# Antibody variants against ribosome-binding factor A

The target is ribosome-binding factor A from unclassified Candidatus Omnitrophota.

Target sequence: MSRLERVAQQLKREISKILLSEVQDPRIGFLTVTNVKVSPDLRVAKVYYTILGDEKLRESTQEGLESATRYIRRLVAHRMKIKFIPEIRFYFDSELTRRLKVDKILDELRDETMEFDKEEDSSEQ

Starting antibody Fv, with heavy (HC) and light (LC) chains each numbered sequentially: VH: EVQLVESGGGLVQPGGSLRLSCAASGFTLSDYFIHWVRQAPGKGLEWVASILSEYDVTYYADSVKGRFTISADTSKNTAYLQMNSLRAEDTAVYYCARDKTDLFEGNYLAYWGQGTLVTVSS VL: DIQMTQSPSSLSASVGDRVTITCRASQSISILLAWYQQKPGKAPKLLIYSASSLQSGVPSRFSGSRSGTDFTLTISSLQPEDFATYYCQQGFSRLPTFGQGTKVEIK

Predicted starting complex, target first:
């Protein structure tokens, strides 16, 4: 595992923990950090996240994350003890979210087919 | 098959202590939020505490902060609720429950144990 | 804390009736609402998640809907096995909260 990959994994863990326990912004819904990509010069960390909700929740979550970025960066600096703390930028993981939405729709279609069959069987009882 | 089994309930005097266990099977406990939810006799559901042990994250209801401690032993795939300074109003059936998914996209309690009764008598 | 106000507290209905239970959140919770059914002496059972999504194995006569912070559970044709208490619960915050419950009695 490369040094950049090790730093990215550690950032993912620490940022996830901070978002779960240290950030109290009501605009931020429950979210999952899916990936962290760190620039080779360690100046920028791109933090990708997903959240399942309506568009209003996604928009408010992004606004809250942007507002909390400096606070999160300070907490990361305190916890990781690295000399240069990257600038933290949050990005909604649109690719993973699209896959999750498709999988949910397919599951709902499958369940509807099963419910139709079950409902028919129940009627006959 | 996802299963949760509570144990450790019983009769205890006010001010006493009790430890509840939630043994999990069919999934890795540390990957999911695990919750304790209680129900006083004839009353509604009240969330008590949650843990996500992968990240060492815990949350508590105000009514139990400082008295209850939620924990997990990943080697035993088991969560615990240590209850100290028990009061009569803590009398309830205590359920453990797991979130539907490990994606943290809402606390939907999809899997429940059968519950364990805690009675705190004056 | 996000308060969930559920109504009615109880109702009586006949088999075949359409039953509607409502739940109002004290603030926006997006679609992050669950409905549970609880029968006497048993653990709650998840019926609906994400306001309107039906949990696997739950009969299609159960449905959920949302209008702003108002959420509705509907049983389209009440069956004898639907005698239970129903709870809503917000899954938006780290501190989940439940409605007070609605007891459904079958005549």
């Amino acid at each position: 595992m490369s040094r950049l990959e090790r730093v990215a994994q550690q950032l993912k863990r620490e940022i996830s923990k901070i978002l779960l326990s240290e950030v109290q912004d009501p605009r931020i819904g429950f979210l999952t950090v899916t990936n962290v990509k760190v620039s080779p010069d360690l100046r920028v960390a791109k933090v990708y996240y997903t959240i399942l909700g309506d568009e209003k929740l996604r928009e408010s979550t992004q606004e809250g994350l942007e507002s909390a970025t400096r606070y999160i960066r300070r907490l990361v600096a305190h916890r990781m003890k690295i000399k240069f703390i990257p600038e933290i930028r949050f990005y909604f993981d649109s690719e993973l979210t699209r896959r999750l939405k498709v999988d949910k729709i397919l599951d709902e279609l499958r369940d509807e087919t099963m419910e139709f069959d079950k409902e028919e069987d129940s009627s006959e009882q | 098959e996802v299963q949760l089994v509570e144990s450790g309930g019983g009769l205890v005097q006010p001010g006493g202590s009790l430890r509840l266990s939630c043994a999990a099977s069919g999934f890795t406990l540390s990957d999911y939020f695990i919750h304790w939810v209680r129900q006083a006799p004839g009353k509604g559901l009240e969330w008590v505490a949650s843990i996500l042990s992968e990240y060492d994250v815990t949350y508590y209801a105000d009514s139990v902060k400082g008295r209850f401690t939620i924990s997990a032993d990943t080697s035993k795939n088991t969560a615990y609720l240590q209850m100290n300074s028990l009061r009569a109003e803590d009398t309830a059936v205590y359920y453990c429950a797991r979130d539907k998914t490990d994606l943290f996209e809402g606390n939907y309690l999809a899997y429940w144990g059968q519950g364990t009764l805690v009675t705190v008598s004056s | 804390d996000i308060q969930m106000t559920q109504s009615p507290s109880s109702l009586s209905a006949s088999v075949g009736d359409r039953v509607t239970i409502t739940c109002r959140a004290s603030q926006s919770i997006s679609i992050l609402l669950a409905w549970y059914q609880q029968k006497p002496g048993k653990a709650p059972k998840l019926l609906i998640y994400s306001a309107s999504s039906l949990q696997s194995g739950v009969p299609s006569r159960f449905s959920g809907s949302r209008s702003g912070t108002d959420f509705t559970l509907t049983i389209s044709s009440l069956q004898p096995e639907d005698f239970a208490t129903y709870y809503c619960q917000q899954g938006f915050s780290r501190l989940p909260t439940f409605g007070q419950g609605t007891k459904v009695e079958i005549k």

All structures and effects described here are computed predictions, and none has been measured in a laboratory.

## Variant 1: HC 105 and LC 30

Glutamine in place of HC Glu105, together with arginine in place of LC Ser30, is expected to reduce affinity. In the starting design, HC Glu105 rests against target Leu52, while LC Ser30 hydrogen-bonds to the backbone and side chain of target Asp54 and touches target Leu57. The variant cannot be placed reliably on the target, so its contacts are unknown. The starting design remains the incumbent.

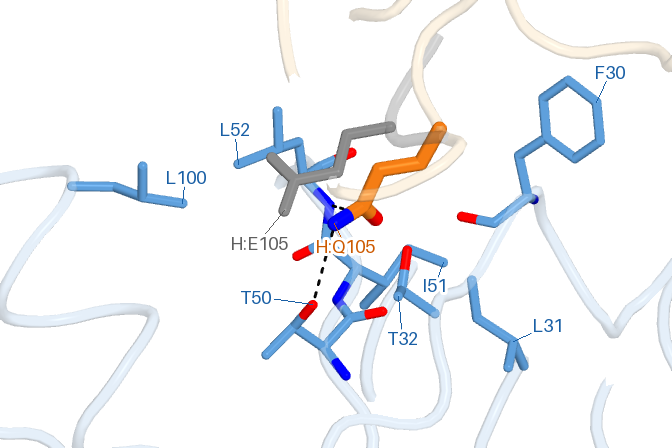
Glutamine (orange) in place of HC Glu105 (gray), with target residues including Thr50, Ile51 and Leu52 in blue. Each close-up shows one of several predicted models, with close polar atoms joined by dashes; the text follows the consensus of the predictions, so the two can differ.

## Variant 2: HC 33, HC 59 and LC 30

Tyrosine in place of HC Phe33, isoleucine in place of HC Tyr59 and arginine in place of LC Ser30 are together expected to reduce affinity greatly. HC Phe33 lies against target Leu20 and Phe30, and HC Tyr59 hydrogen-bonds to the backbone of target Leu20. Isoleucine's side chain cannot form that bond, but the new arrangement is uncertain and no mutation can be singled out.

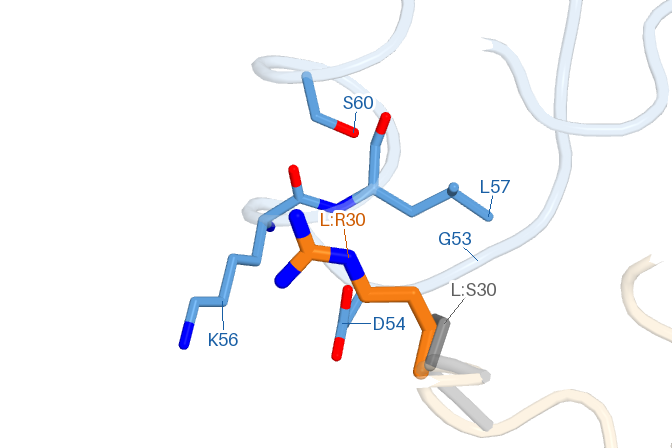
Arginine in place of LC Ser30, overlaid on the earlier pose near target Gly53, Asp54 and Leu57.

## Variant 3: HC 55

Leucine in place of HC Tyr55 is expected to enhance affinity. Tyrosine contacts Arg13, Ser16 and Leu20 along a target helix, and leucine keeps the contacts with Arg13 and Ser16. A smaller aliphatic side chain may fit this helical surface more easily, although the contacts alone do not explain the gain. This variant becomes the incumbent.

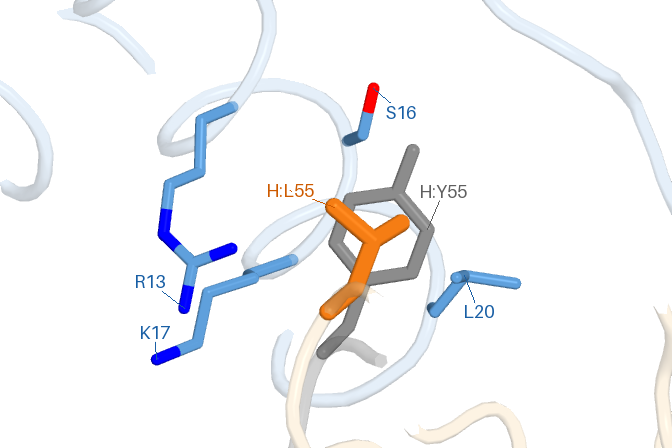
Leucine in place of HC Tyr55, beside target Arg13, Ser16, Lys17 and Leu20.

## Variant 4: HC 57

With isoleucine in place of HC Val57, affinity is expected to fall sharply. Valine sits against target Leu20, whereas the isoleucine variant has no dependable modelled position. Isoleucine is also hydrophobic and branched, with only one more carbon, which suggests a tight constraint on shape.

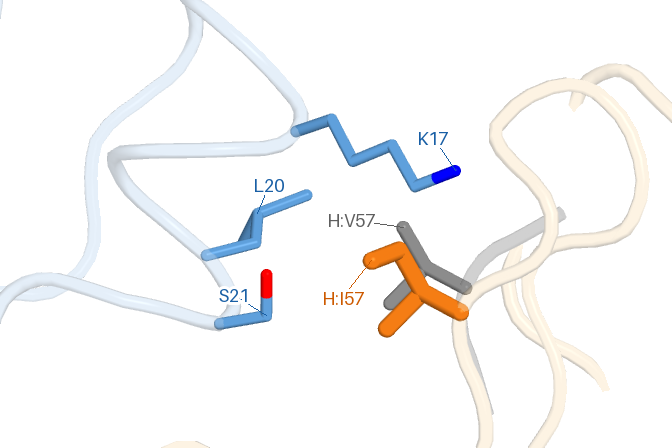
Isoleucine in place of HC Val57, near target Lys17, Leu20 and Ser21.

## Variant 5: HC 57

Tryptophan in place of HC Val57 is expected to reduce affinity greatly. The prediction is too uncertain to show what replaces valine's contact with target Leu20. The bulky indole ring probably cannot fit where valine does, however well its hydrophobicity might suit a neighboring leucine.

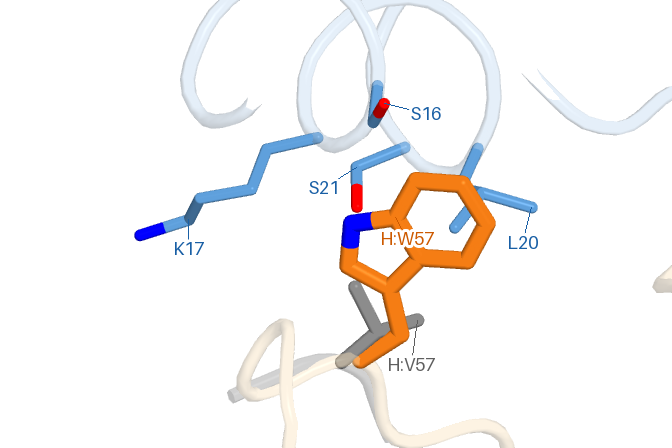
Tryptophan in place of HC Val57, overlaid on the earlier pose near target Ser16, Lys17, Leu20 and Ser21.

## Variant 6: HC 57

For asparagine in place of HC Val57, a large reduction in affinity is expected. No reliable complex emerges. Asparagine is close to valine in size, but its polar amide is a poor partner for target Leu20. Taken together, the substitutions here suggest a need for both compact shape and nonpolar character, and valine stays.

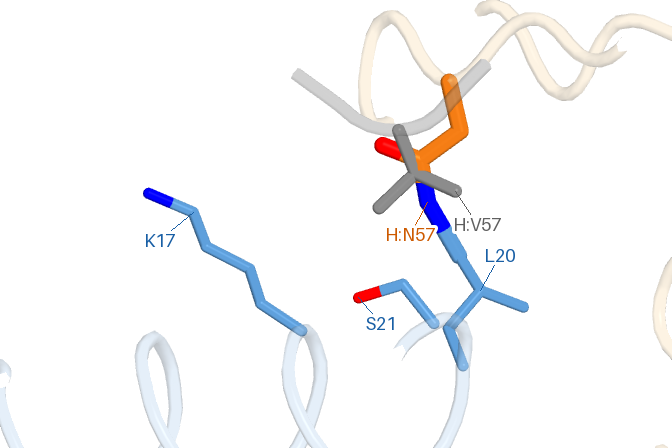
Asparagine in place of HC Val57, near target Lys17, Leu20 and Ser21.

## Variant 7: HC 59

Alanine in place of HC Tyr59 is expected to reduce affinity severely. Tyrosine reaches the backbone of target Leu20 with a hydrogen bond, and alanine has neither the length nor the hydroxyl to do so. The new contacts are unresolved, but losing that bond and the supporting ring is a plausible cause, consistent with variant 2.

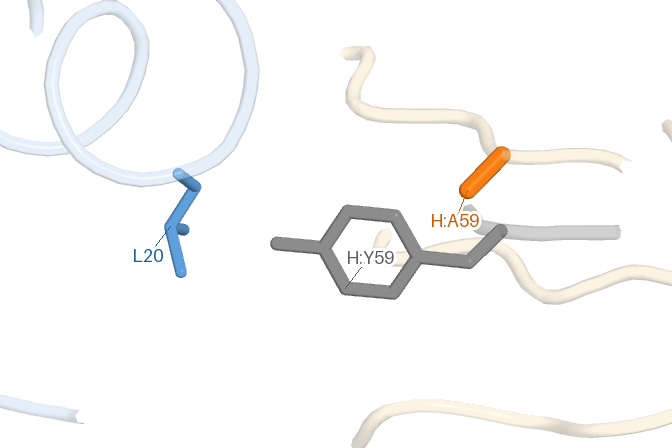
Alanine in place of HC Tyr59, with target Leu20.

## Variant 8: HC 54 and HC 104

Combining tyrosine in place of HC Glu54 with aspartate in place of HC Phe104 is expected to reduce affinity greatly. In the incumbent, HC Glu54 makes a backbone hydrogen bond with target Arg13. HC Phe104 makes one with target Thr32 and lies against target Leu20, Phe30, Leu31 and Thr32. A charge on this largely nonpolar patch could be costly, but the variant's placement is uncertain and either mutation may be responsible.

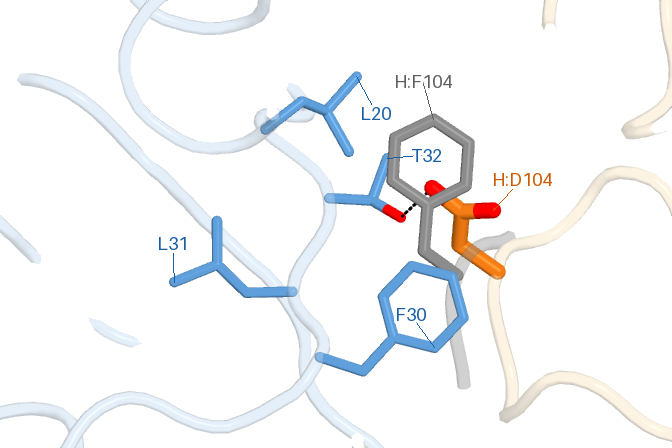
Aspartate in place of HC Phe104, near target Leu20, Phe30, Leu31 and Thr32.

## Variant 9: HC 106

With serine in place of HC Gly106, enhanced affinity is expected. Glycine has no consistent contact with the target, while serine grazes target Phe30 and Leu52. These light contacts may help, and serine may also steady the third HC binding loop, since it allows fewer backbone conformations than glycine. The mutation joins HC Leu55 in the new incumbent.

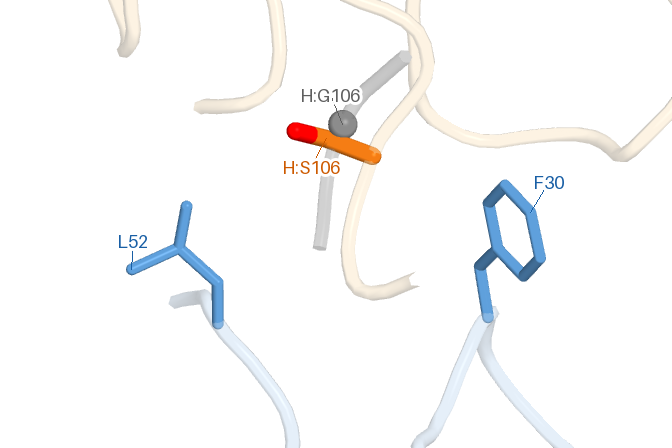
Serine in place of HC Gly106, with target Phe30 and Leu52.

## Variant 10: HC 33 and HC 104

Isoleucine in place of HC Phe33 and asparagine in place of HC Phe104 are jointly expected to reduce affinity sharply. Both phenylalanines contact target Phe30 in the incumbent, and the variant yields no trustworthy arrangement. Removing both rings may leave that aromatic target residue poorly covered, though their contributions cannot be separated.

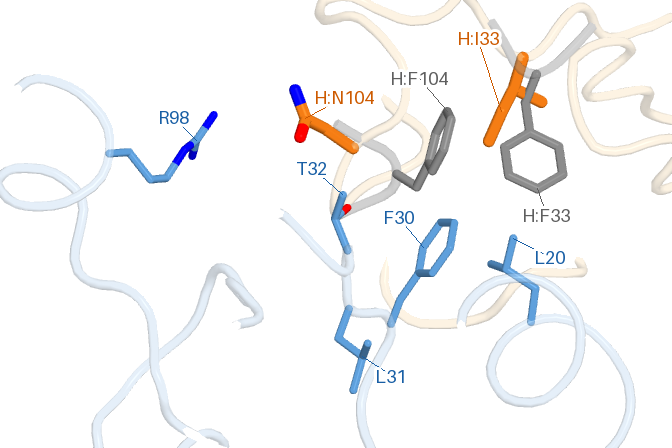
Asparagine in place of HC Phe104 and isoleucine in place of HC Phe33, near target Leu20, Phe30 and Thr32.

## Variant 11: LC 94

Lysine in place of LC Arg94 is expected to leave affinity essentially unchanged. Both long, positively charged residues hydrogen-bond to the backbone of target Leu19 and Leu20 and rest against target Leu20 and Phe30. Lysine adds a bond to the backbone of target Val23, while elsewhere the salt bridge between HC Asp56 and target Arg13 disappears. These changes may offset each other, and the incumbent keeps arginine.

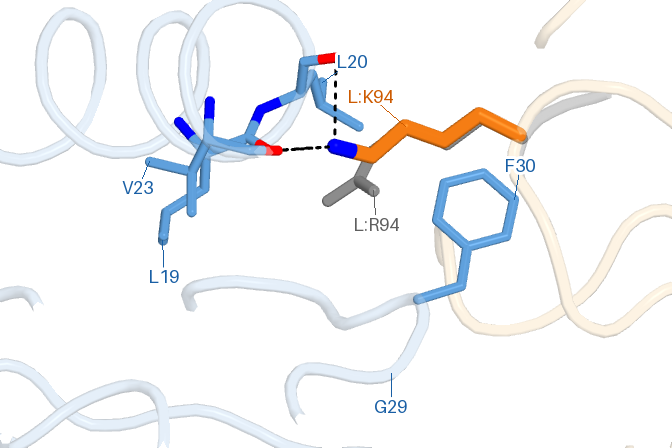
Lysine in place of LC Arg94, near target Leu19, Leu20, Val23 and Phe30.

## Variant 12: LC 30

Lysine in place of LC Ser30 is expected to reduce affinity greatly. Serine hydrogen-bonds at close range to target Asp54, and the lysine variant cannot be positioned with confidence. A positive charge might seem suited to an aspartate, but the long side chain probably cannot reproduce serine's geometry. The arginine-containing variants 1 and 2 fit this reading.

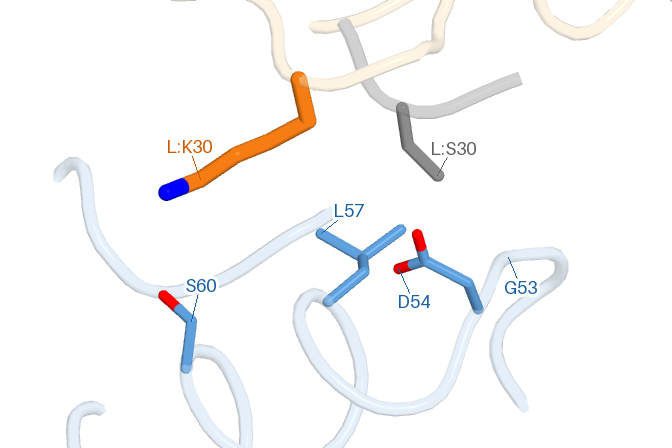
Lysine in place of LC Ser30, near target Gly53, Asp54, Leu57 and Ser60.

## Variant 13: HC 52

With serine in place of HC Leu52, a steep drop in affinity is expected. The leucine only brushes target Leu20, and the variant's contacts are undetermined, so direct contact does little to explain the size of the effect. HC Leu52 may instead support the shape of its own loop, which carries HC Leu55 and Val57.

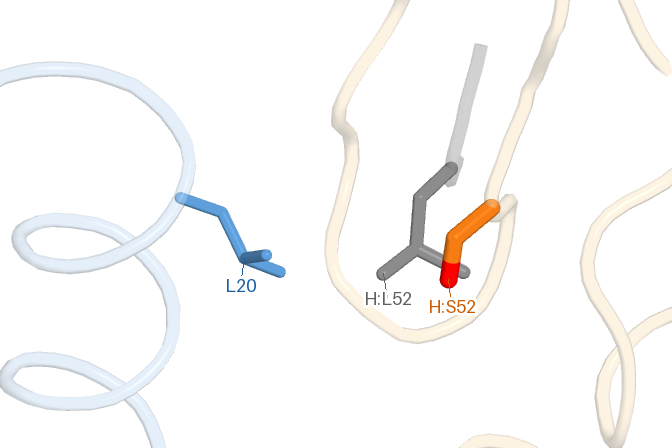
Serine in place of HC Leu52, with target Leu20.

## Variant 14: HC 104 and HC 108

Alanine in place of HC Phe104, paired with phenylalanine in place of HC Tyr108, is expected to enhance affinity. Alanine preserves the contact with target Phe30 and makes a backbone hydrogen bond to target Thr32, which HC Phe104 no longer shows after variant 9. Either ring at HC 108 only skims target Leu52. The smaller residue at HC 104 may let the loop settle against the target strand, but the gain belongs to the pair. Both mutations enter the incumbent.

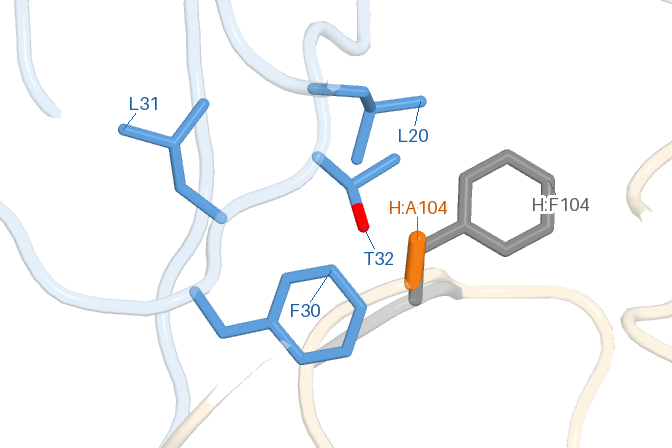
Alanine in place of HC Phe104, near target Leu20, Phe30, Leu31 and Thr32.

## Variant 15: HC 103 and HC 104

Tyrosine in place of HC Leu103, with leucine in place of HC Ala104, is expected to reduce affinity greatly. Tyrosine retains the contacts with target Thr32 and Leu100. HC Leu104, however, loses alanine's contact with target Phe30 and its backbone bond to target Thr32, and only grazes target Thr50. Nearby, HC Glu105 loses a hydrogen bond to target Thr50 and a contact with target Ile51. The two larger side chains together appear to displace the loop.

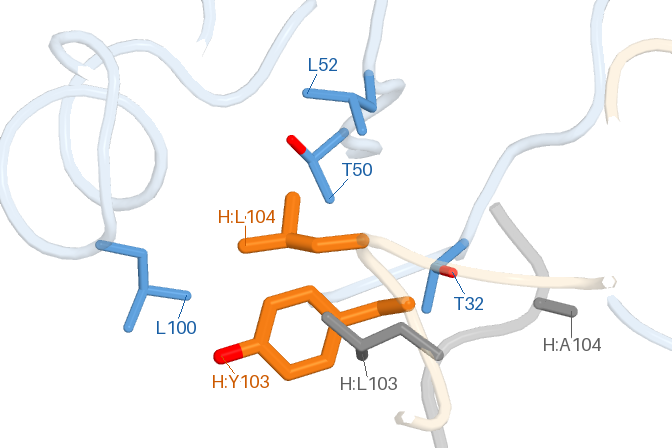
Leucine in place of HC Ala104 and tyrosine in place of HC Leu103, with the earlier binder overlaid on the new pose near target Thr32, Thr50, Leu52 and Leu100.

## Variant 16: LC 30

Aspartate in place of LC Ser30 is expected to reduce affinity. It keeps the hydrogen bond to the backbone of target Asp54 and contacts target Gly53, Asp54 and Leu57. Serine's bond to the target Asp54 side chain, however, gives way to a close approach of negative charges. Repulsion is a likely contributor, and serine stays.

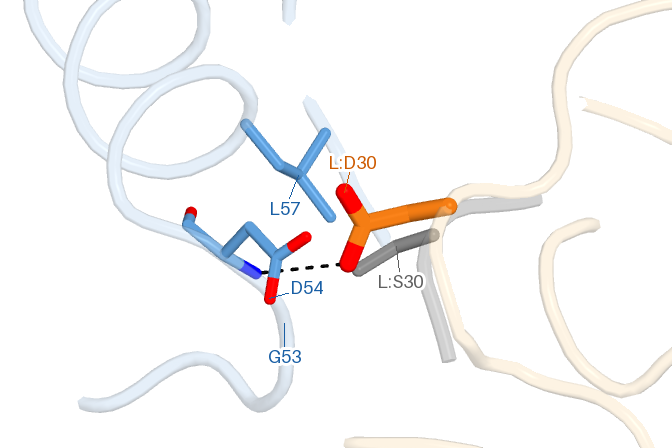
Aspartate in place of LC Ser30, beside target Gly53, Asp54 and Leu57.

## Variant 17: HC 99, LC 31 and LC 94

Threonine in place of HC Asp99, serine in place of LC Ile31 and lysine in place of LC Arg94 are together expected to enhance affinity. Neither residue at HC 99 contacts the target consistently, and LC Ser31 touches target Gly53 more lightly than isoleucine does. LC Lys94 preserves arginine's bonds to the backbone of target Leu19 and Leu20 and its contacts with target Leu20 and Phe30. These contacts do not explain the gain. Lysine alone is neutral in variant 11, on an earlier incumbent, so the benefit may come from the other mutations or from the combination. All three are carried forward.

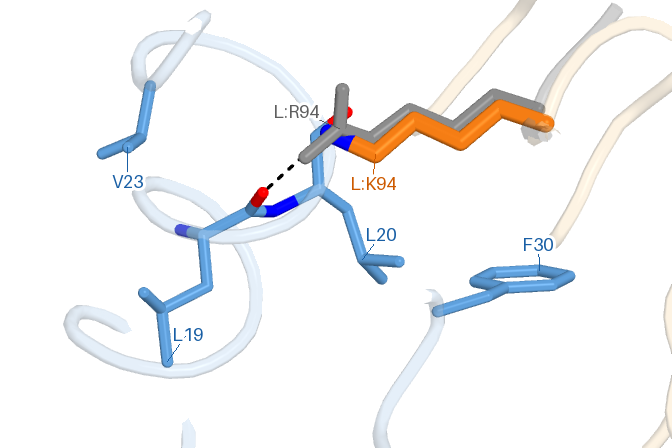
Lysine in place of LC Arg94, beside target Leu19, Leu20, Val23 and Phe30.

## Final design

Variant 17 is the best design overall, with expected affinity far above that of the start and a predicted interface of moderate confidence. It carries HC Leu55, Thr99, Ala104, Ser106 and Phe108, along with LC Ser31 and Lys94.

Final sequence: VH: EVQLVESGGGLVQPGGSLRLSCAASGFTLSDYFIHWVRQAPGKGLEWVASILSELDVTYYADSVKGRFTISADTSKNTAYLQMNSLRAEDTAVYYCARTKTDLAESNFLAYWGQGTLVTVSS VL: DIQMTQSPSSLSASVGDRVTITCRASQSISSLLAWYQQKPGKAPKLLIYSASSLQSGVPSRFSGSRSGTDFTLTISSLQPEDFATYYCQQGFSKLPTFGQGTKVEIK

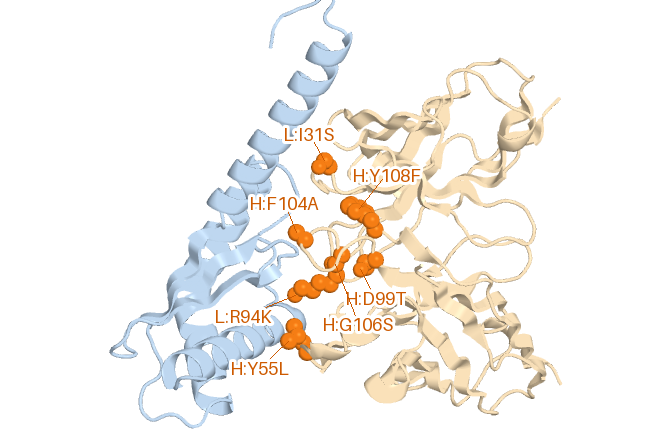
The whole final complex, with the target in pale blue, the binder in pale orange and side chains that differ from the start as orange spheres.

## What the predictions favor

Around target Leu20 and Phe30, the predictions favor closely fitted nonpolar contacts bordered by hydrogen bonds to the target backbone. HC Phe33 supplies an aromatic ring, HC Val57 a compact hydrophobic group, HC Tyr59 a far-reaching hydroxyl, and LC 94 a long positive donor, either lysine or arginine. Leucine is preferred to tyrosine at HC 55, against target Arg13 and Ser16, and to serine at HC 52.

Near target Thr32 and Leu52, the favored loop carries small residues: serine at HC 106 and alanine at HC 104, whose backbone bonds to the target strand. Support for alanine comes only in combination with HC Phe108. At target Asp54, the predictions favor a small, neutral hydrogen-bonding serine at LC 30, accompanied by a salt bridge from LC Arg66, while LC Phe92 covers target Leu57.

The predictions argue against larger or polar residues at HC 57, loss of the tyrosine at HC 59, and charge of either sign at LC 30. On the weaker evidence of combined mutations, they also disfavor replacing HC Phe33, putting a polar residue at HC 104, or enlarging HC 103 and 104 together.